Student: The target is a BolA/IbaG family iron-sulfur metabolism protein from Gammaproteobacteria.

Target sequence: MQDTIAKRLREAIAVEHLEVNMDGDRCALLVVSDAFEGLNAVKRQQLVYQHIGEFISSGEIHAVSINALTGAQWRAK

Starting nanobody, numbered sequentially: QVQLVESGGGLVQAGDSLRLACAASGITDSINTMGWFRQAPGKEREYIARIIWSTGTAYYADSVKGRYTISRDNAKNTAYLQMNSLKPEDTANYYCAASDFIFFDAKIDDLAYWGQGTQVTVSS

Folding the sequences together gives this model.
Amino acid sequence: MQDTIAKRLREAIAVEHLEVNMDGDRCALLVVSDAFEGLNAVKRQQLVYQHIGEFISSGEIHAVSINALTGAQWRAK
Amino acid sequence: QVQLVESGGGLVQAGDSLRLACAASGITDSINTMGWFRQAPGKEREYIARIIWSTGTAYYADSVKGRYTISRDNAKNTAYLQMNSLKPEDTANYYCAASDFIFFDAKIDDLAYWGQGTQVTVSS
Repeated sequence: MQDTIAKRLREAIAVEHLEVNMDGDRCALLVVSDAFEGLNAVKRQQLVYQHIGEFISSGEIHAVSINALTGAQWRAK
Repeated sequence: QVQLVESGGGLVQAGDSLRLACAASGITDSINTMGWFRQAPGKEREYIARIIWSTGTAYYADSVKGRYTISRDNAKNTAYLQMNSLKPEDTANYYCAASDFIFFDAKIDDLAYWGQGTQVTVSS
């Protein structure tokens, strides 16, 4: 499941860094991309959320965490 | 580290309205849900409402449906709880909570961050 979600996100978003962690039916996403430049946190989360809807509707994911950062935000860590 | 600070509580009369605010600070980019809970003296903590941060979709417990409204202001990282037609039974300590998860089923005890609470007292 992690590989499937990761593949979907890499196809949809030009990622610099991606972490997909499943714990049971909970999915934690860390998505680092300059595609988020100029977007507030809400819009960055929306951009990621739109690509994982099928996993939610199929029942494969019952909870999701989205942490969407620009490359600059990630490197400033 | 996310810090939550509630405000807007106080002593009011039955039939009054109050608006609670919960301001989030710290590393807030990971907040995906904010919600409100309350605890009356001698009772267990009760879920009231939650809002999905990215979509603005709101969910309510049946006990407060029609009287309470949750909303958000993304620019201020703040959730609001508008409470109308208050009754003495609404007297409780009101807690803001936040999670870095969106939950598609109700799961009250999995929230990661909690405020200190704000007291609401409704006299008859």

Tutor: All structures and binding effects here are computed, not measured, and may be mistaken.

Student: The first variant changes the binder's Asn32 to Gln and Phe101 to Met. In CDR1, Asn32 hydrogen-bonds to the backbone of target Ile66; in CDR3, Phe101 lies against the target's Ala63, Val64 and Ser65 strand. What happens?

Tutor: Predicted affinity falls, so the starting design remains our baseline. The variant has no reliable pose, which leaves the cause uncertain.

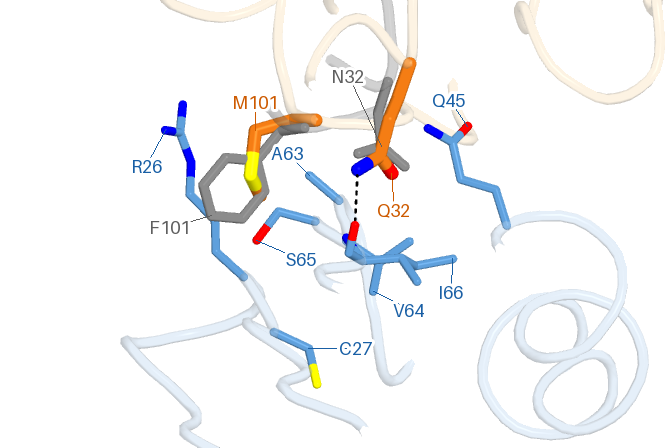
Phe101 to Met and Asn32 to Gln near target Ala63 to Ile66, with old side chains gray, new ones orange and target residues blue. Dashes in these pictures mark polar contacts in a single prediction; the discussion ignores those that don't recur across predictions.

Student: What about Asn32 to His with Ile102 to Arg? Ile102 touches target Tyr49 and pairs backbones with Val64.

Tutor: Predicted binding is much weaker, with no dependable pose. A long, charged arginine may suit that hydrophobic spot poorly, though histidine could also be responsible.

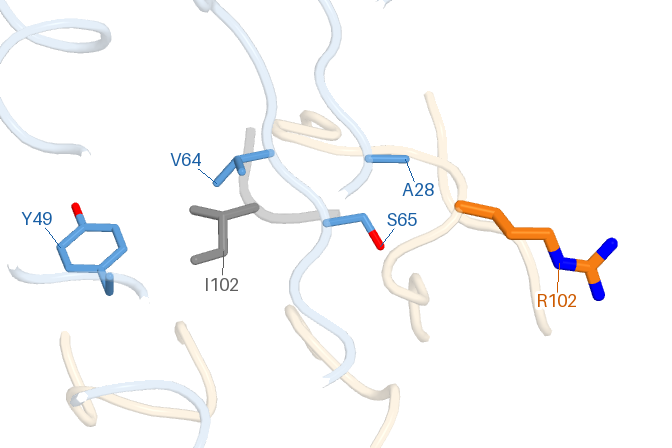
Ile102 to Arg, laid onto the earlier design's pose, near target Tyr49 and Val64.

Student: Suppose Asn32 to Gln comes with Phe101 to Trp, at those same contacts along the target strand?

Tutor: Predicted affinity rises, and this becomes the baseline. Gln32 keeps the Ile66 bond and adds contact with target Gln45 and Ser65. Trp101 extends onto the neighboring strand at Arg26, Cys27 and Ala28. Binder Asp109 gains a salt bridge to Arg26, while Asp29 loses one to target Arg44. Only position 101 differs from the first variant, so tryptophan is favored over methionine here, probably because its broad ring spans both strands.

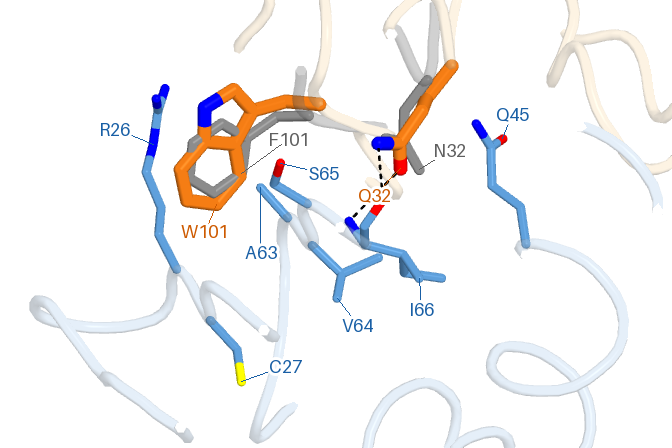
Phe101 to Trp and Asn32 to Gln beside target Arg26, Cys27, Gln45 and Ala63 to Ile66.

Student: Next come Trp101 to Phe and Phe104 to Ile. Besides pairing backbones with target His62, Phe104 touches Tyr49, Ile56 and Ile61 through Val64.

Tutor: The modelled interaction gets much weaker. Phe101 no longer reaches Cys27 or Ala28, Ile104 keeps only His62, and the Asp109 salt bridge disappears. Lost packing could matter, but neither mutation is isolated.

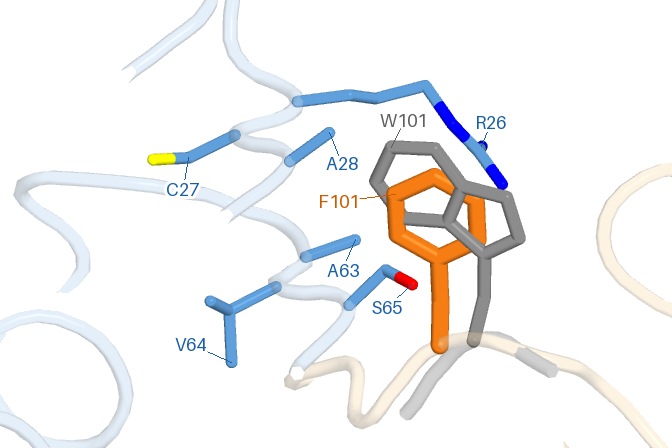
Trp101 to Phe near target Arg26 to Ala28 and Ala63 to Ser65.

Student: And replacing those same broadly packed rings differently, Trp101 to Met and Phe104 to Asn?

Tutor: Predicted binding is about the same, and the baseline stays. Met101 covers only target Ala63 through Ser65, while Asn104 touches Ile56 and His62 and preserves the backbone pairing. Much packing is lost here too, so contacts alone don't explain the difference from the previous variant.

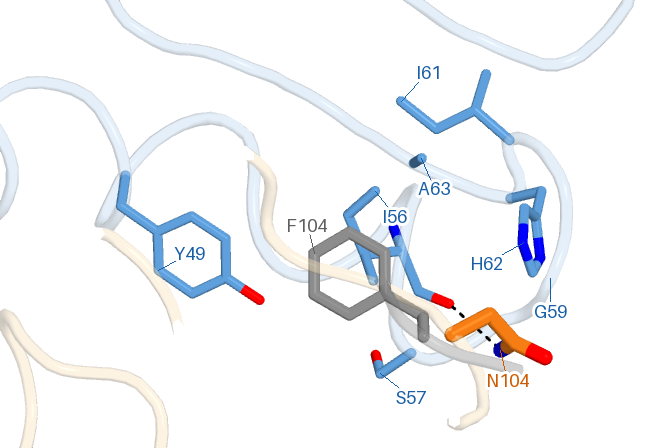
Phe104 to Asn near target Tyr49, Ile56 and His62.

Student: What if Phe104 to Asn accompanies Ser54 to Ala? Ser54, in CDR2, has a backbone hydrogen bond with Gln46 on the target's helix.

Tutor: The modelled interaction gets stronger, and both mutations enter the baseline. Ala54 nestles against Gln45 and Gln46. Asn104 adds a hydrogen bond to His62 alongside the backbone pairing. A small polar side chain may suit this target loop, although alanine could account for the gain.

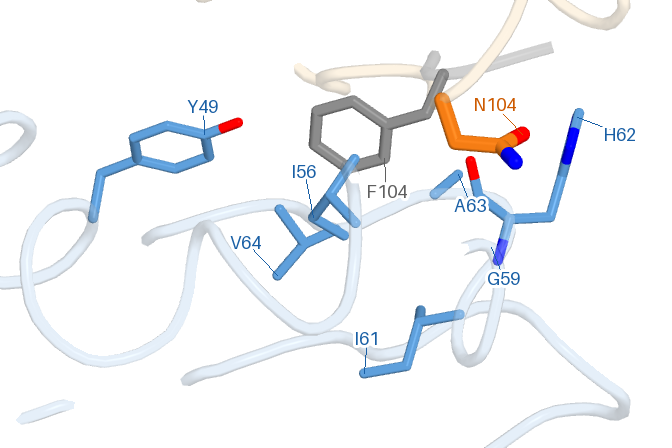
Phe104 to Asn beside target Ile56, Ile61 and His62.

Student: How about Trp101 to Tyr and Ile102 to Tyr? The tryptophan spans the target's strands, and the isoleucine meets its Tyr49 and Val64.

Tutor: Predicted affinity falls sharply, and the pose is unreliable. Tyrosine might be too bulky at 102, or cover too little at 101.

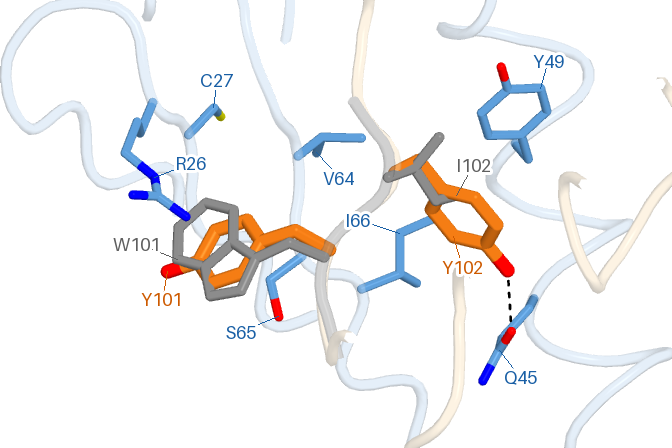
Trp101 to Tyr and Ile102 to Tyr near target Arg26, Tyr49 and Val64.

Student: Now Ile102 to Tyr comes with Ile108 to Ala, a CDR3 position with no consistent target contact in this baseline.

Tutor: Again predicted binding is much weaker, with no trustworthy pose. Tyr102 is common to both variants, suggesting a poor fit for the ring, though Ile108 might also support the binder's loop.

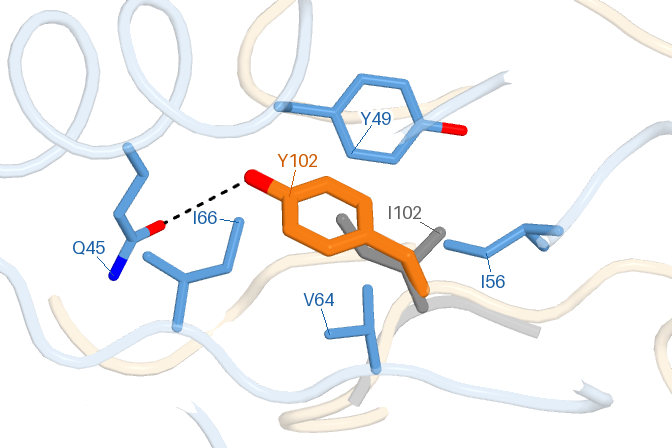
Ile102 to Tyr near target Tyr49, Ile56 and Val64.

Student: Take Asp29 to Gly and Asn104 to Phe. Asp29, in CDR1, touches target Ala41 and has a backbone hydrogen bond with Gln45; Asn104 holds His62 and touches Ile56.

Tutor: The modelled interaction gets weaker. Gly29 keeps the Gln45 bond but leaves Ala41. Phe104 recovers its broad packing yet loses the extra His62 bond, and binder Ala54 trades its packing for a backbone bond to Gln46. Glycine may loosen CDR1, or the polar contact at 104 may be missed.

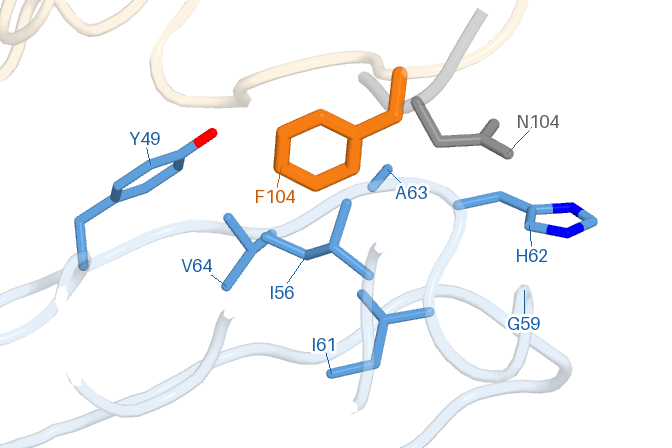
Asn104 to Phe among target Tyr49, Ile56 and Ile61 to Val64.

Student: What of Asp109 to Asn and Asp110 to Trp, farther along CDR3? Asp109 currently has no stable contact, while Asp110 forms a salt bridge with target Arg26.

Tutor: Predicted binding is stronger, making this the baseline. Asn109 forms a backbone hydrogen bond with Arg26, while Trp110 has no lasting target contact, so the salt bridge is dispensable in this combination. Removing adjacent negative charges might help the loop settle, but the contacts give no clear explanation.

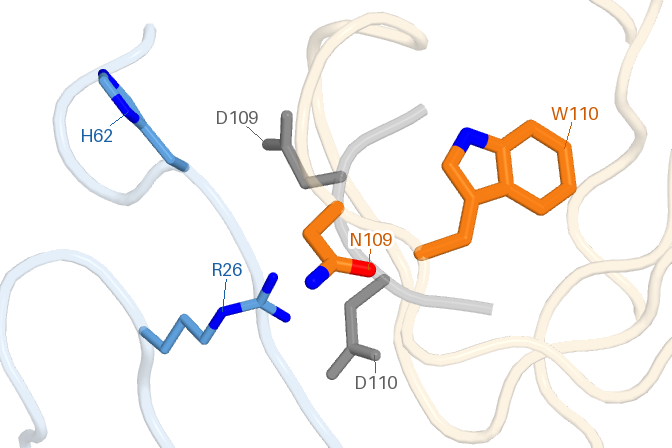
Asp109 to Asn and Asp110 to Trp near target Arg26 and His62.

Student: Consider Asp29 to Ser with Trp101 to Met. Asp29 still rests on target Ala41, and Trp101 on Arg26, Cys27 and Ala63 through Ser65.

Tutor: Predicted affinity falls a long way. Ser29 loses Ala41 and Met101 loses Cys27. Backbone bonds from binder Asp100 to Ser65 and from Asn109 to Arg26 also vanish. Methionine appeared earlier in a variant with no net change, so its cost may depend on context, or serine may be the larger problem.

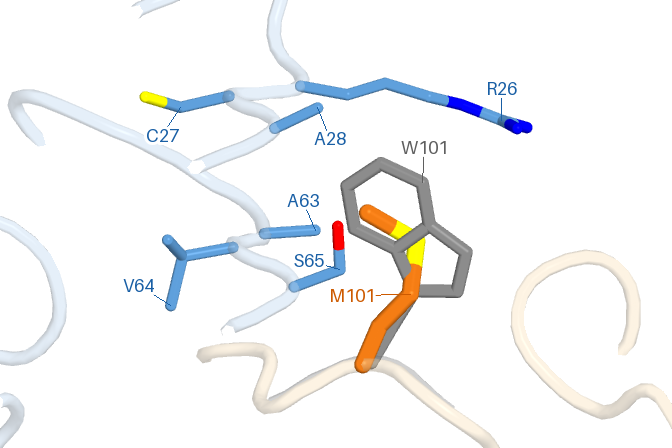
Trp101 to Met near target Arg26, Cys27 and Ala63 to Ser65.

Student: And Asp29 to Lys with Asn104 to Phe, at the contacts with target Ala41 and Gln45, and with Ile56 and His62?

Tutor: The modelled interaction gets far weaker. Lys29 touches Ala41 but loses the Gln45 bond. Phe104 packs widely, while binder Ile52 leaves target Tyr49. A positive charge near target Arg44 could be unfavorable, although phenylalanine may contribute.

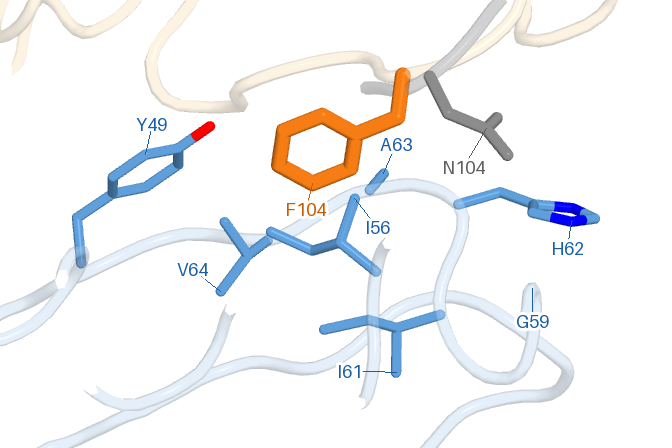
Asn104 to Phe near target Tyr49, Ile56, His62 and Val64.

Student: What happens with Ile102 to Pro and Phe103 to Ile? Ile102 pairs backbones with target Val64, and Phe103 leans on Ala63.

Tutor: Predicted binding is far weaker, and no convincing pose emerges. Proline lacks a backbone NH and restricts the chain, so it plausibly disrupts that pairing. The effect at 103 can't be separated.

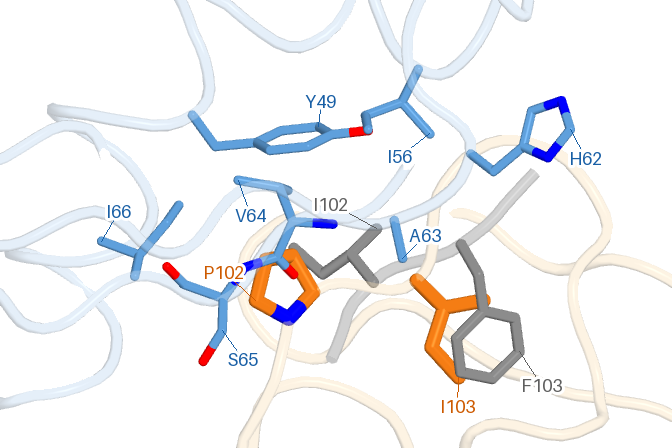
Ile102 to Pro and Phe103 to Ile, laid onto the earlier design's pose, near target Tyr49, Ala63 and Val64.

Student: In CDR1, try Ile31 to Gln and Gln32 to Leu. Ile31 has a backbone bond with target Gln45; Gln32 touches Gln45, Ser65 and Ile66 and bonds to Ile66's backbone.

Tutor: Predicted affinity falls steeply. Gln31 only grazes Gln45. Leu32 keeps the packing, but its side chain cannot hydrogen-bond, and binder Asp100 loses its bond to Ser65. Filling the space is apparently insufficient without these polar links.

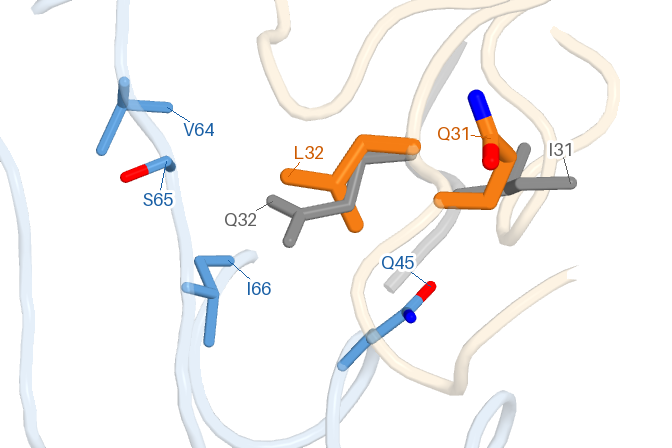
Gln32 to Leu and Ile31 to Gln beside target Gln45, Ser65 and Ile66.

Student: How does Asp29 to Leu fare with Leu111 to Phe? Asp29 meets target Ala41 and Gln45, and CDR3's Leu111 rests against Arg26.

Tutor: Predicted binding is weaker. Leu29 preserves both contacts, but Phe111 comes away from Arg26. Binder Trp110 now touches Arg26 and Ala63, while Asn109 loses its bond. That rearrangement, or the missing negative charge at 29, could be the cost.

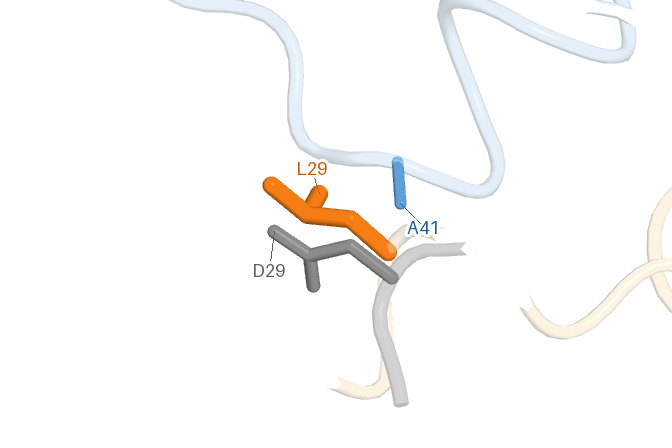
Asp29 to Leu beside target Ala41.

Student: What about Asp29 to Ser with Ala54 to Ile, where the alanine sits against target Gln45 and Gln46?

Tutor: The modelled interaction gets considerably weaker. Ile54 reaches farther, to Val42 and Tyr49, but Ser29 leaves Ala41, binder Ile31 loses its Gln45 bond, and Gln32 loses packing on Gln45 and Ser65. The larger side chain may displace CDR1, though Ser29 was also in an earlier variant with a large predicted loss.

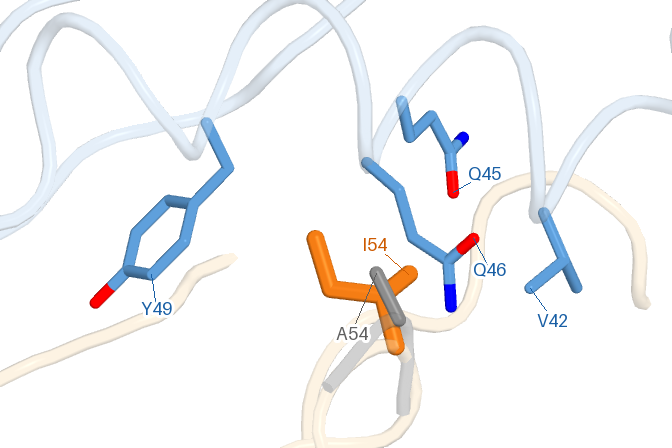
Ala54 to Ile against target Val42, Gln45, Gln46 and Tyr49.

Student: And Trp101 to Leu with Ile108 to Asp? Trp101 covers both target strands, and in this baseline Ile108 touches Arg26 and His62.

Tutor: Predicted affinity falls substantially. Leu101 keeps only Ala63 and Ser65, and Asp108 finds no stable partner despite the nearby arginine. Binder Asp100 loses its Ser65 bond and Ile102 its packing on Val64, suggesting that these replacements together unsettle CDR3.

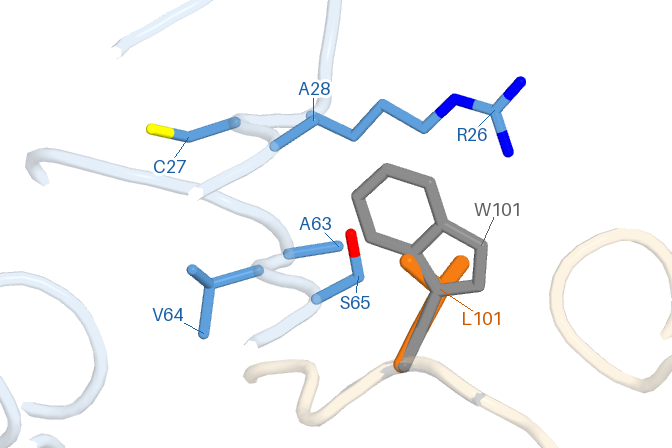
Trp101 to Leu near target Arg26, Cys27 and Ala63 to Ser65.

Student: Which design comes out best overall?

Tutor: The one carrying Asn32 to Gln, Ser54 to Ala, Phe101 to Trp, Phe104 to Asn, Asp109 to Asn and Asp110 to Trp. Its predicted binding is much stronger than the starting design's, and its interface is modelled with confidence.

Final sequence: QVQLVESGGGLVQAGDSLRLACAASGITDSIQTMGWFRQAPGKEREYIARIIWATGTAYYADSVKGRYTISRDNAKNTAYLQMNSLKPEDTANYYCAASDWIFNDAKINWLAYWGQGTQVTVSS

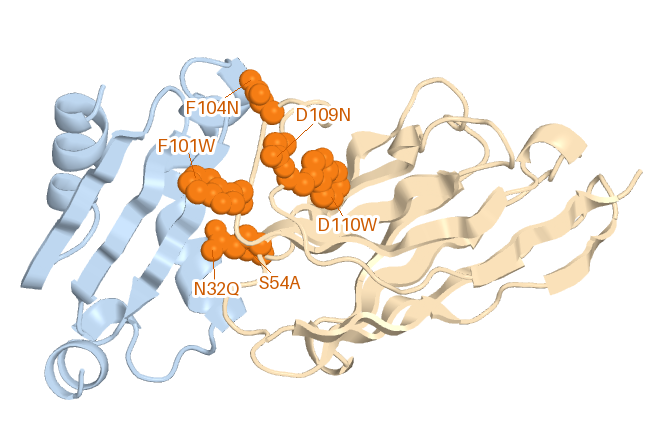
The whole final complex, target pale blue and binder pale orange, with side chains that differ from the start as orange spheres.

Student: So what does this target want from a binder?

Tutor: The predictions favor a CDR3 that runs along the target's His62 to Ser65 stretch, with backbone hydrogen bonds from binder positions 100, 102 and 104. They favor broad tryptophan at 101 across the strands, isoleucine at 102 against target Tyr49 and Val64, and asparagine at 104 beside His62. Near target Arg26, the best design uses binder Ile108, Asn109 and Leu111, without a salt bridge.

Along the target's helix, they favor keeping binder Asp29 and Ile31 by Ala41 and Gln45, and a small alanine at 54. Glutamine at 32 both packs there and hydrogen-bonds to target Ile66.

They disfavor variants with arginine, tyrosine or proline at 102, leucine at 32, a bulky residue at 54, or Asp29 replaced. Because mutations came in pairs, most of these individual preferences are inferences. Extra packing alone is a poor guide: it repeatedly accompanies weaker predicted binding when hydrogen bonds are lost.